Designing an antibody Fv against an antibiotic biosynthesis monooxygenase

The binder covers a mostly helical surface of this Acidimicrobiia protein, where small alanines and glycines sit among methionines and an acidic glutamate. All structures and binding outcomes here come from computation, not experiment.

Target sequence: MAESIIVTGVIDIDPDQREAAIAATHTVMEATRAEDGCELYVFSADTADQGRFYVSEQWRDQAAMDAHMASPHLAAFMGAMGEFGVKSASLTKWTGATAEKLM

Starting design: VH: QVQLQESGPGLVKPSQTLSLTCSFSGFSLDTSDIGLGWIRQPSGKGLEWLAHIIYSGKTFYNPSLKSRLTISKDTSKNQVSLKITSVTAADTAVYFCARLRRYEAKIDDWGQGTLVTVSS VL: DIQMTQSTSSLSASVGDRVTITCRASQDIWIFLSWYQQKPGKAVKLLIYYESTLQSGVPSRFSGSGSGTDYTLTISSLQQEDFATYFCLQMLFDRLTFGQGTKLEIK

Predicted structure:
């Protein structure tokens, strides 16, 4: 059984920066989805809270995630986050899970 | 060649407004990656970030000083300016202009600094 | 806000010594840590950014590393021109905080 790495997160930003944040996530999502071992990488904007975003990531193994964590596109995105008035960011890595496809 | 040149009043009386100007050359303030800002250093003490501004006009301020600070840019003159209101002796310092590379989390160029003394 | 602590304010060493200067962050700042050199009468100089990346034109005797929230600048063989004050900086989310500085003096 493959041991996937899952990352979940919540990011709160200045609500007035919602549209700029959405635009910036497109660049990092496109680059990240092209990485070897990226199985899922998505930012989701909350439909009710204009300043809240969720992140969902799935990585084939730790080596794939290590490569992502060292990537220039992630570093550039993280460096730009101050423009959105980040209030908080909470990301959690989950390891040791096995996958079972239900559909 | 990147150059940053600070200009300031030298001496300011307590309660007045301190105005500083940074003239820059050798690059353009034309992407969000580049920030221009101000860092100060009181004599014998550490460095303290005050503010910076990026191409779009978005400003970033040290929260402990925010109520007293205004940063602005004049791109036609290649200048960035800082005002600090209601100065006290605690504002006596060398003031540096700095160029930030925000996506690389670094300050890659610093001016030589200009001393501002707050004294009666 | 994120505090950066350089607990050693001054340090004496001789030419040729291996010197380590440390900096601690009050919370996780990832790789958004850089190191600077300051000498009287000279412009402040960037040495290391992204925790461990050497700035172009900086001698290879300088290196940076980190573990958890502890960061180090290392000078592998101290030269006469390396006597200066060294500062760390964090820049996460455009909120900049410097360490207090460590003055490196000739023994």
């Amino acid at each position: 059984m493959a041991e996937s790495i899952i990352v979940t997160g919540v990011i709160d930003i200045d609500p007035d920066q919602r549209e700029a944040a959405i635009a910036a996530t497109h660049t990092v999502m496109e680059a990240t989805r092209a990485e070897d071992g990226c199985e899922l990488y998505v930012f989701s904007a909350d439909t009710a809270d204009q300043g809240r975003f969720y992140v969902s990531e799935q990585w084939r193994d730790q080596a794939a995630m290590d490569a992502h964590m060292a990537s220039p596109h992630l570093a550039a995105f993280m460096g730009a986050m101050g423009e959105f008035g980040v209030k908080s960011a909470s990301l959690t890595k989950w390891t040791g899970a096995t996958a079972e496809k239900l559909m | 060649q990147v150059q940053l040149q600070e200009s300031g009043p030298g001496l300011v009386k307590p309660s007045q407004t301190l105005s500083l100007t940074c003239s820059f050359s050798g690059f353009s303030l034309d992407t969000s990656d580049i920030g221009l800002g101000w860092i100060r250093q009181p004599s014998g003490k550490g460095l303290e970030w005050l503010a910076h501004i990026i191409y779009s006009g978005k400003t970033f301020y040290n929260p402990s000083l925010k109520s007293r600070l205004t940063i602005s840019k004049d791109t036609s003159k290649n200048q960035v300016s800082l005002k600090i209101t209601s100065v006290t002796a605690a504002d006596t310092a060398v003031y540096f202009c700095a160029r930030l590379r925000r996506y690389e989390a670094k300050i890659d160029d610093w001016g030589q600094g200009t001393l501002v003394t707050v004294s009666s | 806000d994120i505090q950066m602590t350089q607990s050693t304010s001054s340090l004496s060493a001789s030419v040729g010594d291996r010197v380590t200067i440390t900096c601690r962050a009050s919370q996780d700042i990832w790789i958004f840590l850089s190191w600077y050199q300051q000498k009287p009468g000279k412009a402040v100089k960037l040495l290391i950014y992204y925790e461990s990346t050497l700035q172009s034109g900086v001698p290879s005797r300088f290196s940076g590393s980190g573990s958890g929230t502890d960061y180090t600048l290392t000078i592998s063989s101290l030269q006469q021109e390396d006597f200066a004050t060294y500062f760390c900086l964090q820049m996460l989310f455009d909120r900049l905080t410097f360490g207090q500085g460590t003055k490196l003096e000739i023994k």

Numbering is sequential along each chain, rather than by an antibody scheme. Binder residues are labelled heavy-chain or light-chain, and unlabelled residues are the target's. Each round alters the template, meaning the best design so far, and is compared with it.

Round 1. Q: Which way does predicted binding move with heavy-chain F60->W and R102->L?
A: Sharply downward. In the template, heavy-chain F60 in CDR-H2 lies against G82 and E83, while heavy-chain R102 in CDR-H3 forms a salt bridge with E83. Leucine cannot pair with that charge, and tryptophan needs more room. The variant has no reliable modelled placement, so either could be responsible.

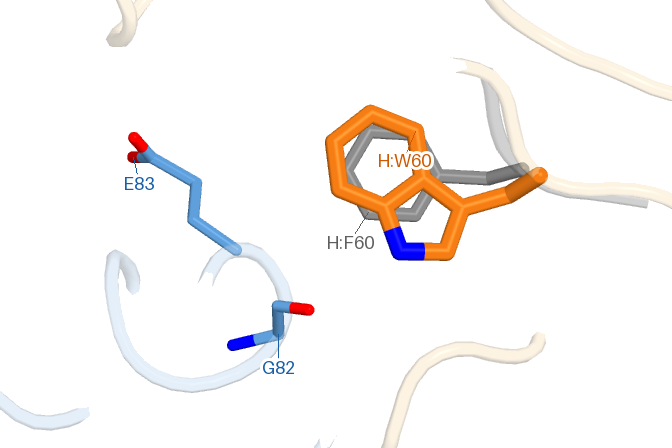
Heavy-chain F60->W overlaid on the template's pose near G82 and E83, with the old side chain gray, the new one orange and target residues blue. Dashes in these pictures mark polar contacts in a single prediction; the text goes by what most predictions agree on, which may be fewer bonds.

Round 2. Q: Would heavy-chain Y103->W with light-chain F93->L bind better or worse than the template?
A: Far worse, by prediction. Heavy-chain Y103 covers A76, G79 and A80, and light-chain F93 in CDR-L3 meets M81 and V86. Enlarging one ring and removing the other may spoil the fit, but the variant's position is too uncertain to tell.

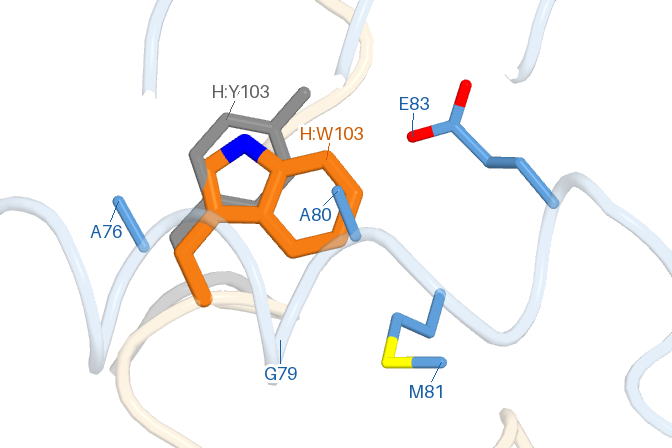
Heavy-chain Y103->W overlaid on the template's pose near A76, G79 and A80.

Round 3. Q: Do heavy-chain S32->K and light-chain F32->Y make a stronger or weaker candidate?
A: Stronger, the prediction suggests, and this becomes the template. Heavy-chain S32 in CDR-H1 only grazes E83, and the lysine finds no lasting partner. In CDR-L1, the tyrosine keeps the phenylalanine's contact with M78 but leaves G79. Heavy-chain Y55 gains a hydrogen bond to E83, while light-chain W30 leaves L74 and A75, and light-chain Y50 leaves A75. The new bond may help, though neither replacement can be credited alone.

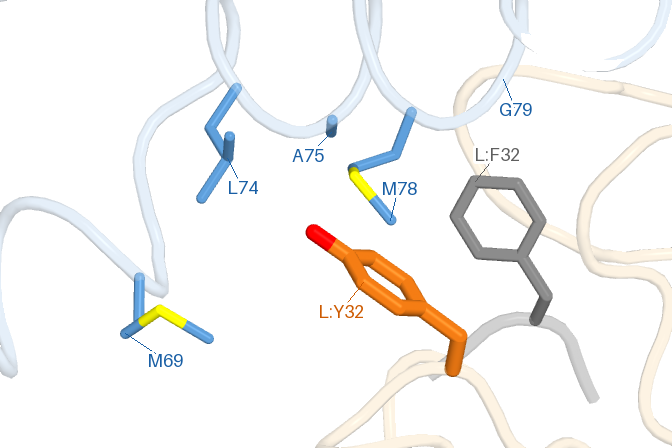
Light-chain F32->Y beside A75, M78 and G79.

Round 4. Q: Does binding rise after heavy-chain Y55->R and Y103->I?
A: No, it is predicted to fall steeply. The replacements remove the tyrosine that hydrogen-bonds to E83 and the ring lying over A76 and G79. Arginine could in principle pair with E83, but branched isoleucine may cover the helix poorly. No dependable arrangement emerges to check either idea.

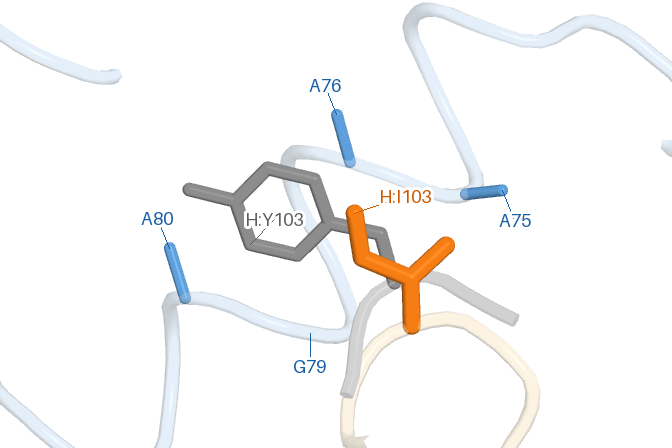
Heavy-chain Y103->I near A76, G79 and A80.

Round 5. Q: Do heavy-chain R102->L and light-chain D94->G make the binder bind better?
A: No, modelled binding is much worse, and the complex is uncertain. In this template, heavy-chain R102 pairs with E83 and hydrogen-bonds to the G79 backbone, which a leucine side chain cannot do. Glycine also removes the light-chain side chain resting on G82. Both setbacks involving this leucine suggest that the arginine matters, though neither isolates it.

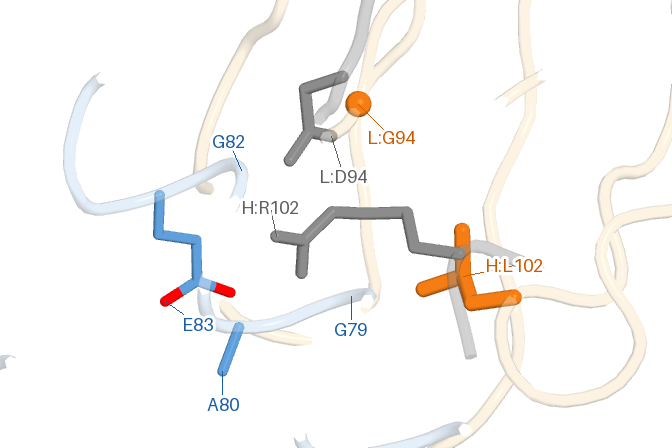
Heavy-chain R102->L and light-chain D94->G around G79, G82 and E83.

Round 6. Q: In which direction do heavy-chain Y55->N and F60->Q shift binding?
A: Far downward, as computed. The shorter asparagine loses the tyrosine's bond to E83, and glutamine only brushes G82 and E83, where phenylalanine sat firmly. Heavy-chain K58 gains a salt bridge to E83, but heavy-chain I54 leaves that residue, and heavy-chain R102 and Y103 lose their hold on G79. The new charge pair apparently cannot compensate.

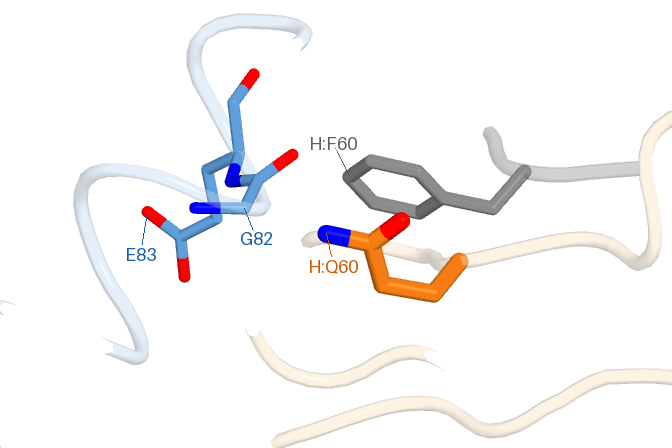
Heavy-chain F60->Q beside G82 and E83.

Round 7. Q: Would the variant with heavy-chain S56->N and A105->L bind better or worse?
A: Better, according to the prediction, and it becomes the template. Neither original residue holds the target steadily. The asparagine just reaches E83, while the leucine in CDR-H3 settles against A75 and G79. Light-chain Y32 and Y50 gain contact with A75, and light-chain L92 with M78. The longer hydrophobic side chain plausibly fills space over the small helix residues, although the asparagine may contribute.

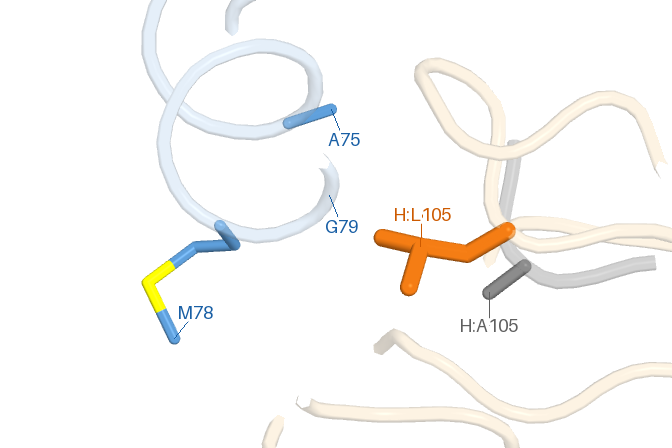
Heavy-chain A105->L beside A75, M78 and G79.

Round 8. Q: Is the candidate stronger or weaker with heavy-chain F60->K and light-chain Y32->L?
A: Much weaker in the model, with no trustworthy placement. The template has one ring against G82 and the other against A75 and M78. Charged lysine and smaller leucine may be poor substitutes for those broad, flat faces.

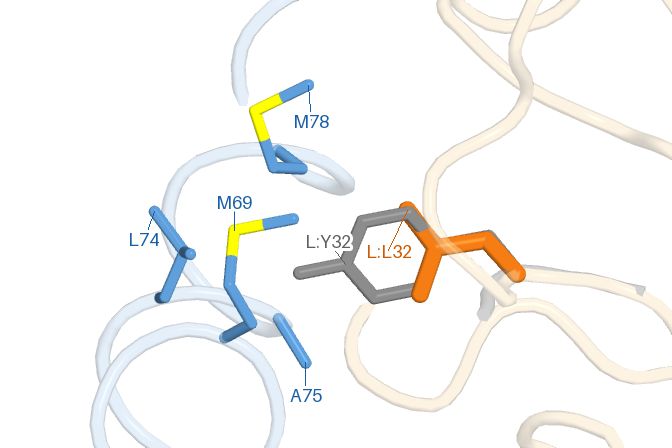
Light-chain Y32->L overlaid on the template's pose near A75 and M78.

Round 9. Q: Does binding increase after light-chain I31->R and Y32->F?
A: No, it is expected to fall. The isoleucine skims M69 and A70, whereas the arginine makes no steady contact. Phenylalanine retains A75 and M78. Light-chain W30 loses L91, and light-chain Y50 trades A75 for A70 and a hydrogen bond to the M69 backbone. The added charge or the missing hydroxyl could underlie this shift.

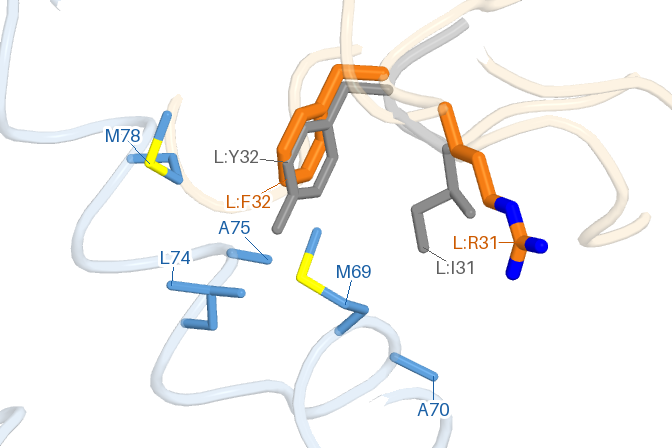
Light-chain I31->R and Y32->F near M69, A70, A75 and M78.

Round 10. Q: Do light-chain Y32->F and D94->S improve binding?
A: No, predicted binding is far worse. Phenylalanine keeps A75 and M78 and adds L74, and light-chain I31 gains M69. Serine, however, only grazes G79 and G82, where aspartate rested on G82. Shortening that side chain may be costly, but these modest contact changes do not explain so large a drop.

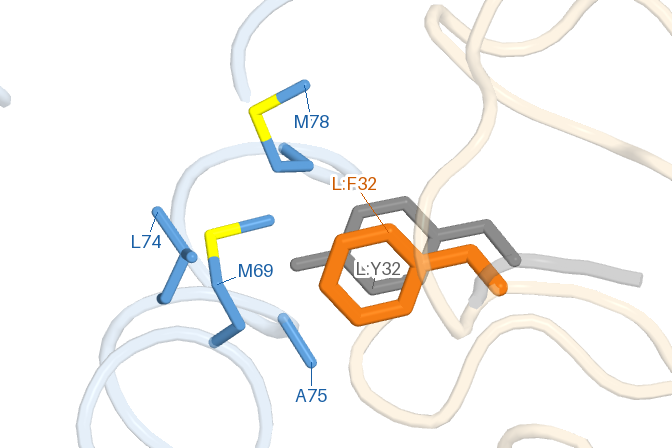
Light-chain Y32->F beside L74, A75 and M78.

Round 11. Q: Which way does binding go with heavy-chain D108->E and light-chain Y50->H?
A: Upward in the prediction, so both enter the template. Neither acidic residue contacts the target steadily, and the smaller histidine in CDR-L2 touches A75 more lightly than tyrosine does. Light-chain L92 loses M78, but heavy-chain Y103 gains a hydrogen bond to E83. Any benefit seems indirect, perhaps through the way CDR-H3 settles.

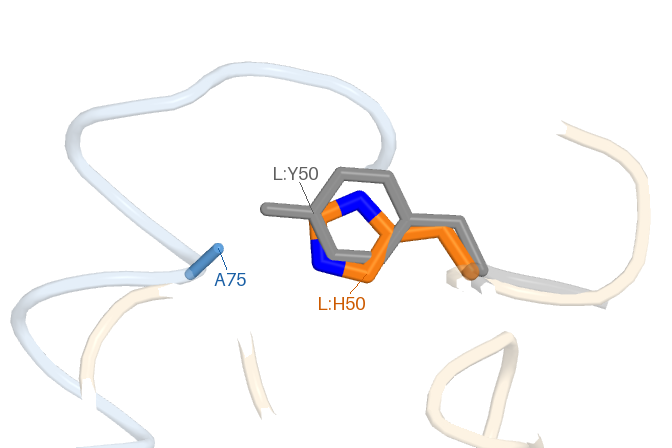
Light-chain Y50->H beside A75.

Round 12. Q: Would heavy-chain Y103->T with L105->Y bind better or worse than the template?
A: Far worse, as modelled. Heavy-chain Y103 now spans A76, G79 and A80, bonds to E83 and shares a backbone hydrogen bond with A76. Threonine keeps only a contact with A76. The new tyrosine trades leucine's packing on G79 for packing on A75 and hydrogen bonds to the A75 and G79 backbones. These and other new contacts apparently cannot replace the original ring's reach.

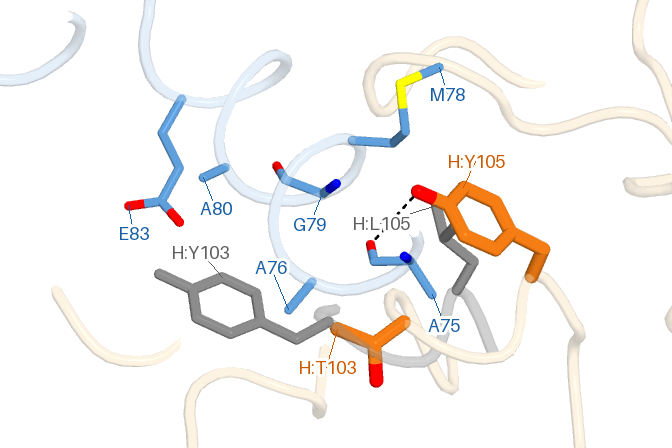
Heavy-chain Y103->T and L105->Y along A75, A76, G79, A80 and E83.

Round 13. Q: Do heavy-chain K106->L and light-chain W30->L give a stronger or weaker candidate?
A: Neither; predicted binding is about the same, and the template stays. Heavy-chain position 106 has no stable contact either way. The light-chain leucine keeps tryptophan's contact with M69 but loses L91, suggesting that a smaller hydrophobic side chain can serve here.

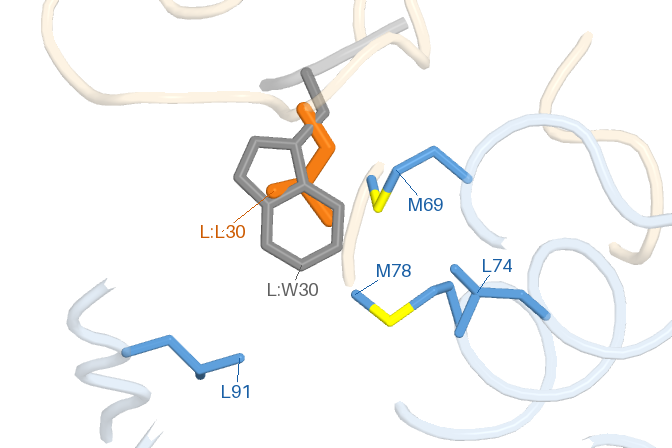
Light-chain W30->L near M69 and L91.

Round 14. Q: Does binding rise after heavy-chain F60->Q and Y103->W?
A: No, the prediction is a large fall. Glutamine swaps ring packing on G82 for a hydrogen bond to its backbone. Tryptophan preserves the helix contacts and the backbone bond with A76, but loses the bond to E83. Heavy-chain R102 also stops packing against E83. Covering the helix may not suffice when the grip around G82 and E83 changes.

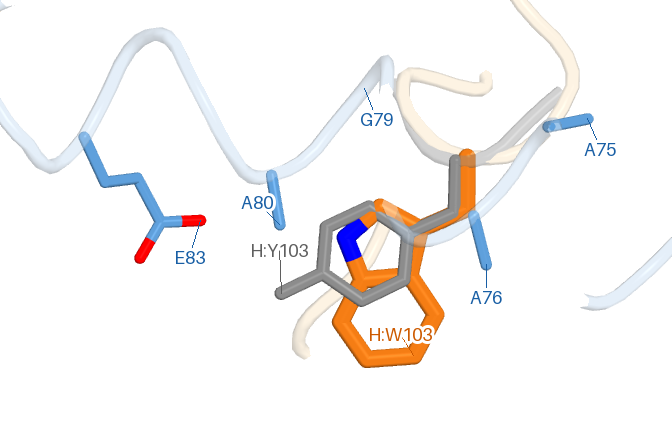
Heavy-chain Y103->W beside A76, G79, A80 and E83.

Round 15. Q: Do heavy-chain L105->W and light-chain I31->L make for better binding?
A: No, computed binding is worse. Tryptophan extends from G79 to A75 and M78 and hydrogen-bonds to the A75 backbone, while the light-chain leucine sits more firmly on M69. Yet heavy-chain Y103 loses its backbone bond with A76. The bulkier ring may nudge the loop out of place.

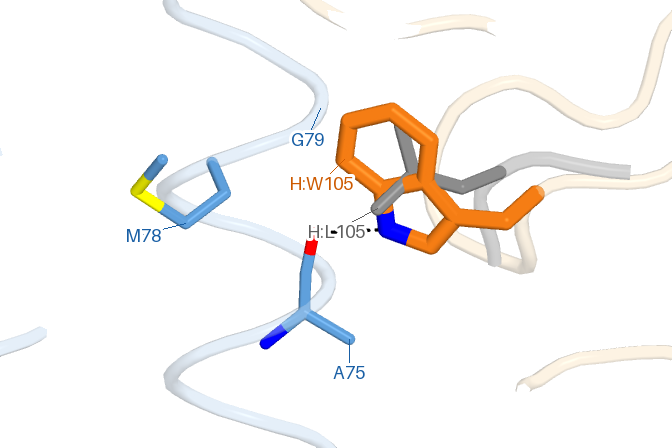
Heavy-chain L105->W beside A75, M78 and G79.

Round 16. Q: In which direction does binding move with heavy-chain Y103->F and L105->T?
A: Steeply downward, by prediction. Phenylalanine covers A75, A76 and G79 but loses A80 and the hydrogen bonds to A76 and E83. Threonine gives up leucine's contact with G79. Heavy-chain Y55 bonds to E83 instead, while light-chain W30 leaves M69 and light-chain Y32 leaves A75. Both the missing hydroxyl and the shorter side chain may contribute.

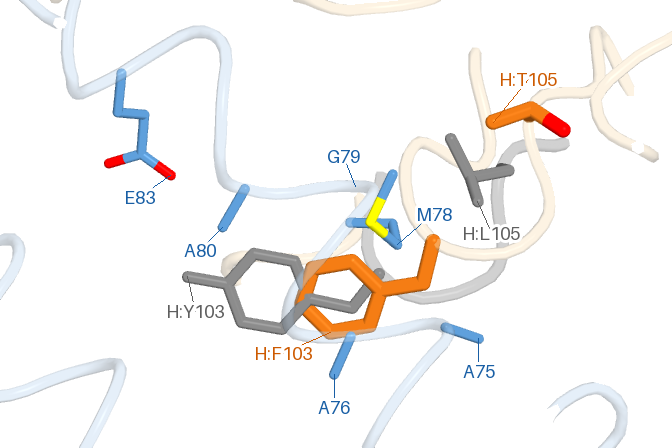
Heavy-chain Y103->F and L105->T near A75, A76, G79 and E83.

Round 17. Q: Would heavy-chain K58->R with L105->M bind better or worse?
A: Worse, the model indicates. Arginine keeps lysine's contact with E83 and adds a hydrogen bond to its backbone, while methionine reaches M78 as well as G79. However, heavy-chain Y103 loses its bonds to A76 and E83, which may outweigh those gains.

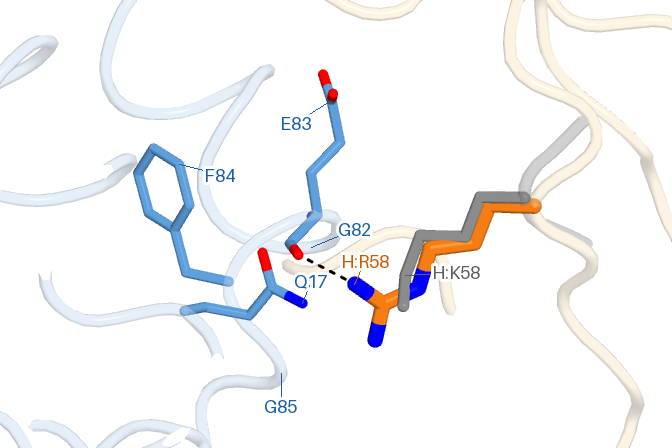
Heavy-chain K58->R near G82, E83 and F84.

The best design is the template from round 11, with a confidently modelled interface and far better predicted binding than the start. It carries heavy-chain S32->K, S56->N, A105->L and D108->E, plus light-chain F32->Y and Y50->H.

Final design: VH: QVQLQESGPGLVKPSQTLSLTCSFSGFSLDTKDIGLGWIRQPSGKGLEWLAHIIYNGKTFYNPSLKSRLTISKDTSKNQVSLKITSVTAADTAVYFCARLRRYELKIEDWGQGTLVTVSS VL: DIQMTQSTSSLSASVGDRVTITCRASQDIWIYLSWYQQKPGKAVKLLIYHESTLQSGVPSRFSGSGSGTDYTLTISSLQQEDFATYFCLQMLFDRLTFGQGTKLEIK

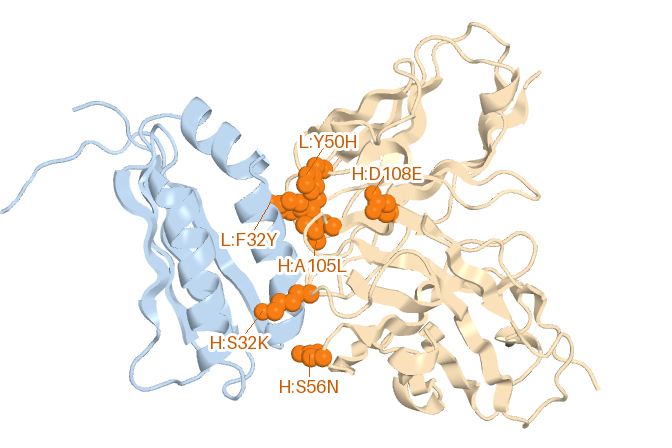
The final complex, with the target pale blue, the binder pale orange and side chains that differ from the start as orange spheres.

What does this target want? Because replacements come in pairs, individual preferences are inferences. The predictions favor surrounding E83, with heavy-chain R102 supplying positive charge, heavy-chain Y103 a hydroxyl, and heavy-chain I54 and K58 packing alongside. Along the helix, they favor that same tyrosine's ring over A76, G79 and A80, a medium-sized leucine at heavy-chain 105, and heavy-chain F60 and light-chain D94 against G82.

The target's methionines appear to suit hydrophobic surfaces: light-chain Y32 on M78, light-chain F93 on M81 and V86, and tryptophan or leucine at light-chain 30 on M69. The predictions argue against removing the arginine's charge, putting polar side chains at heavy-chain 60, shortening light-chain 94, or adding contacts at the expense of heavy-chain Y103's hydrogen bonds.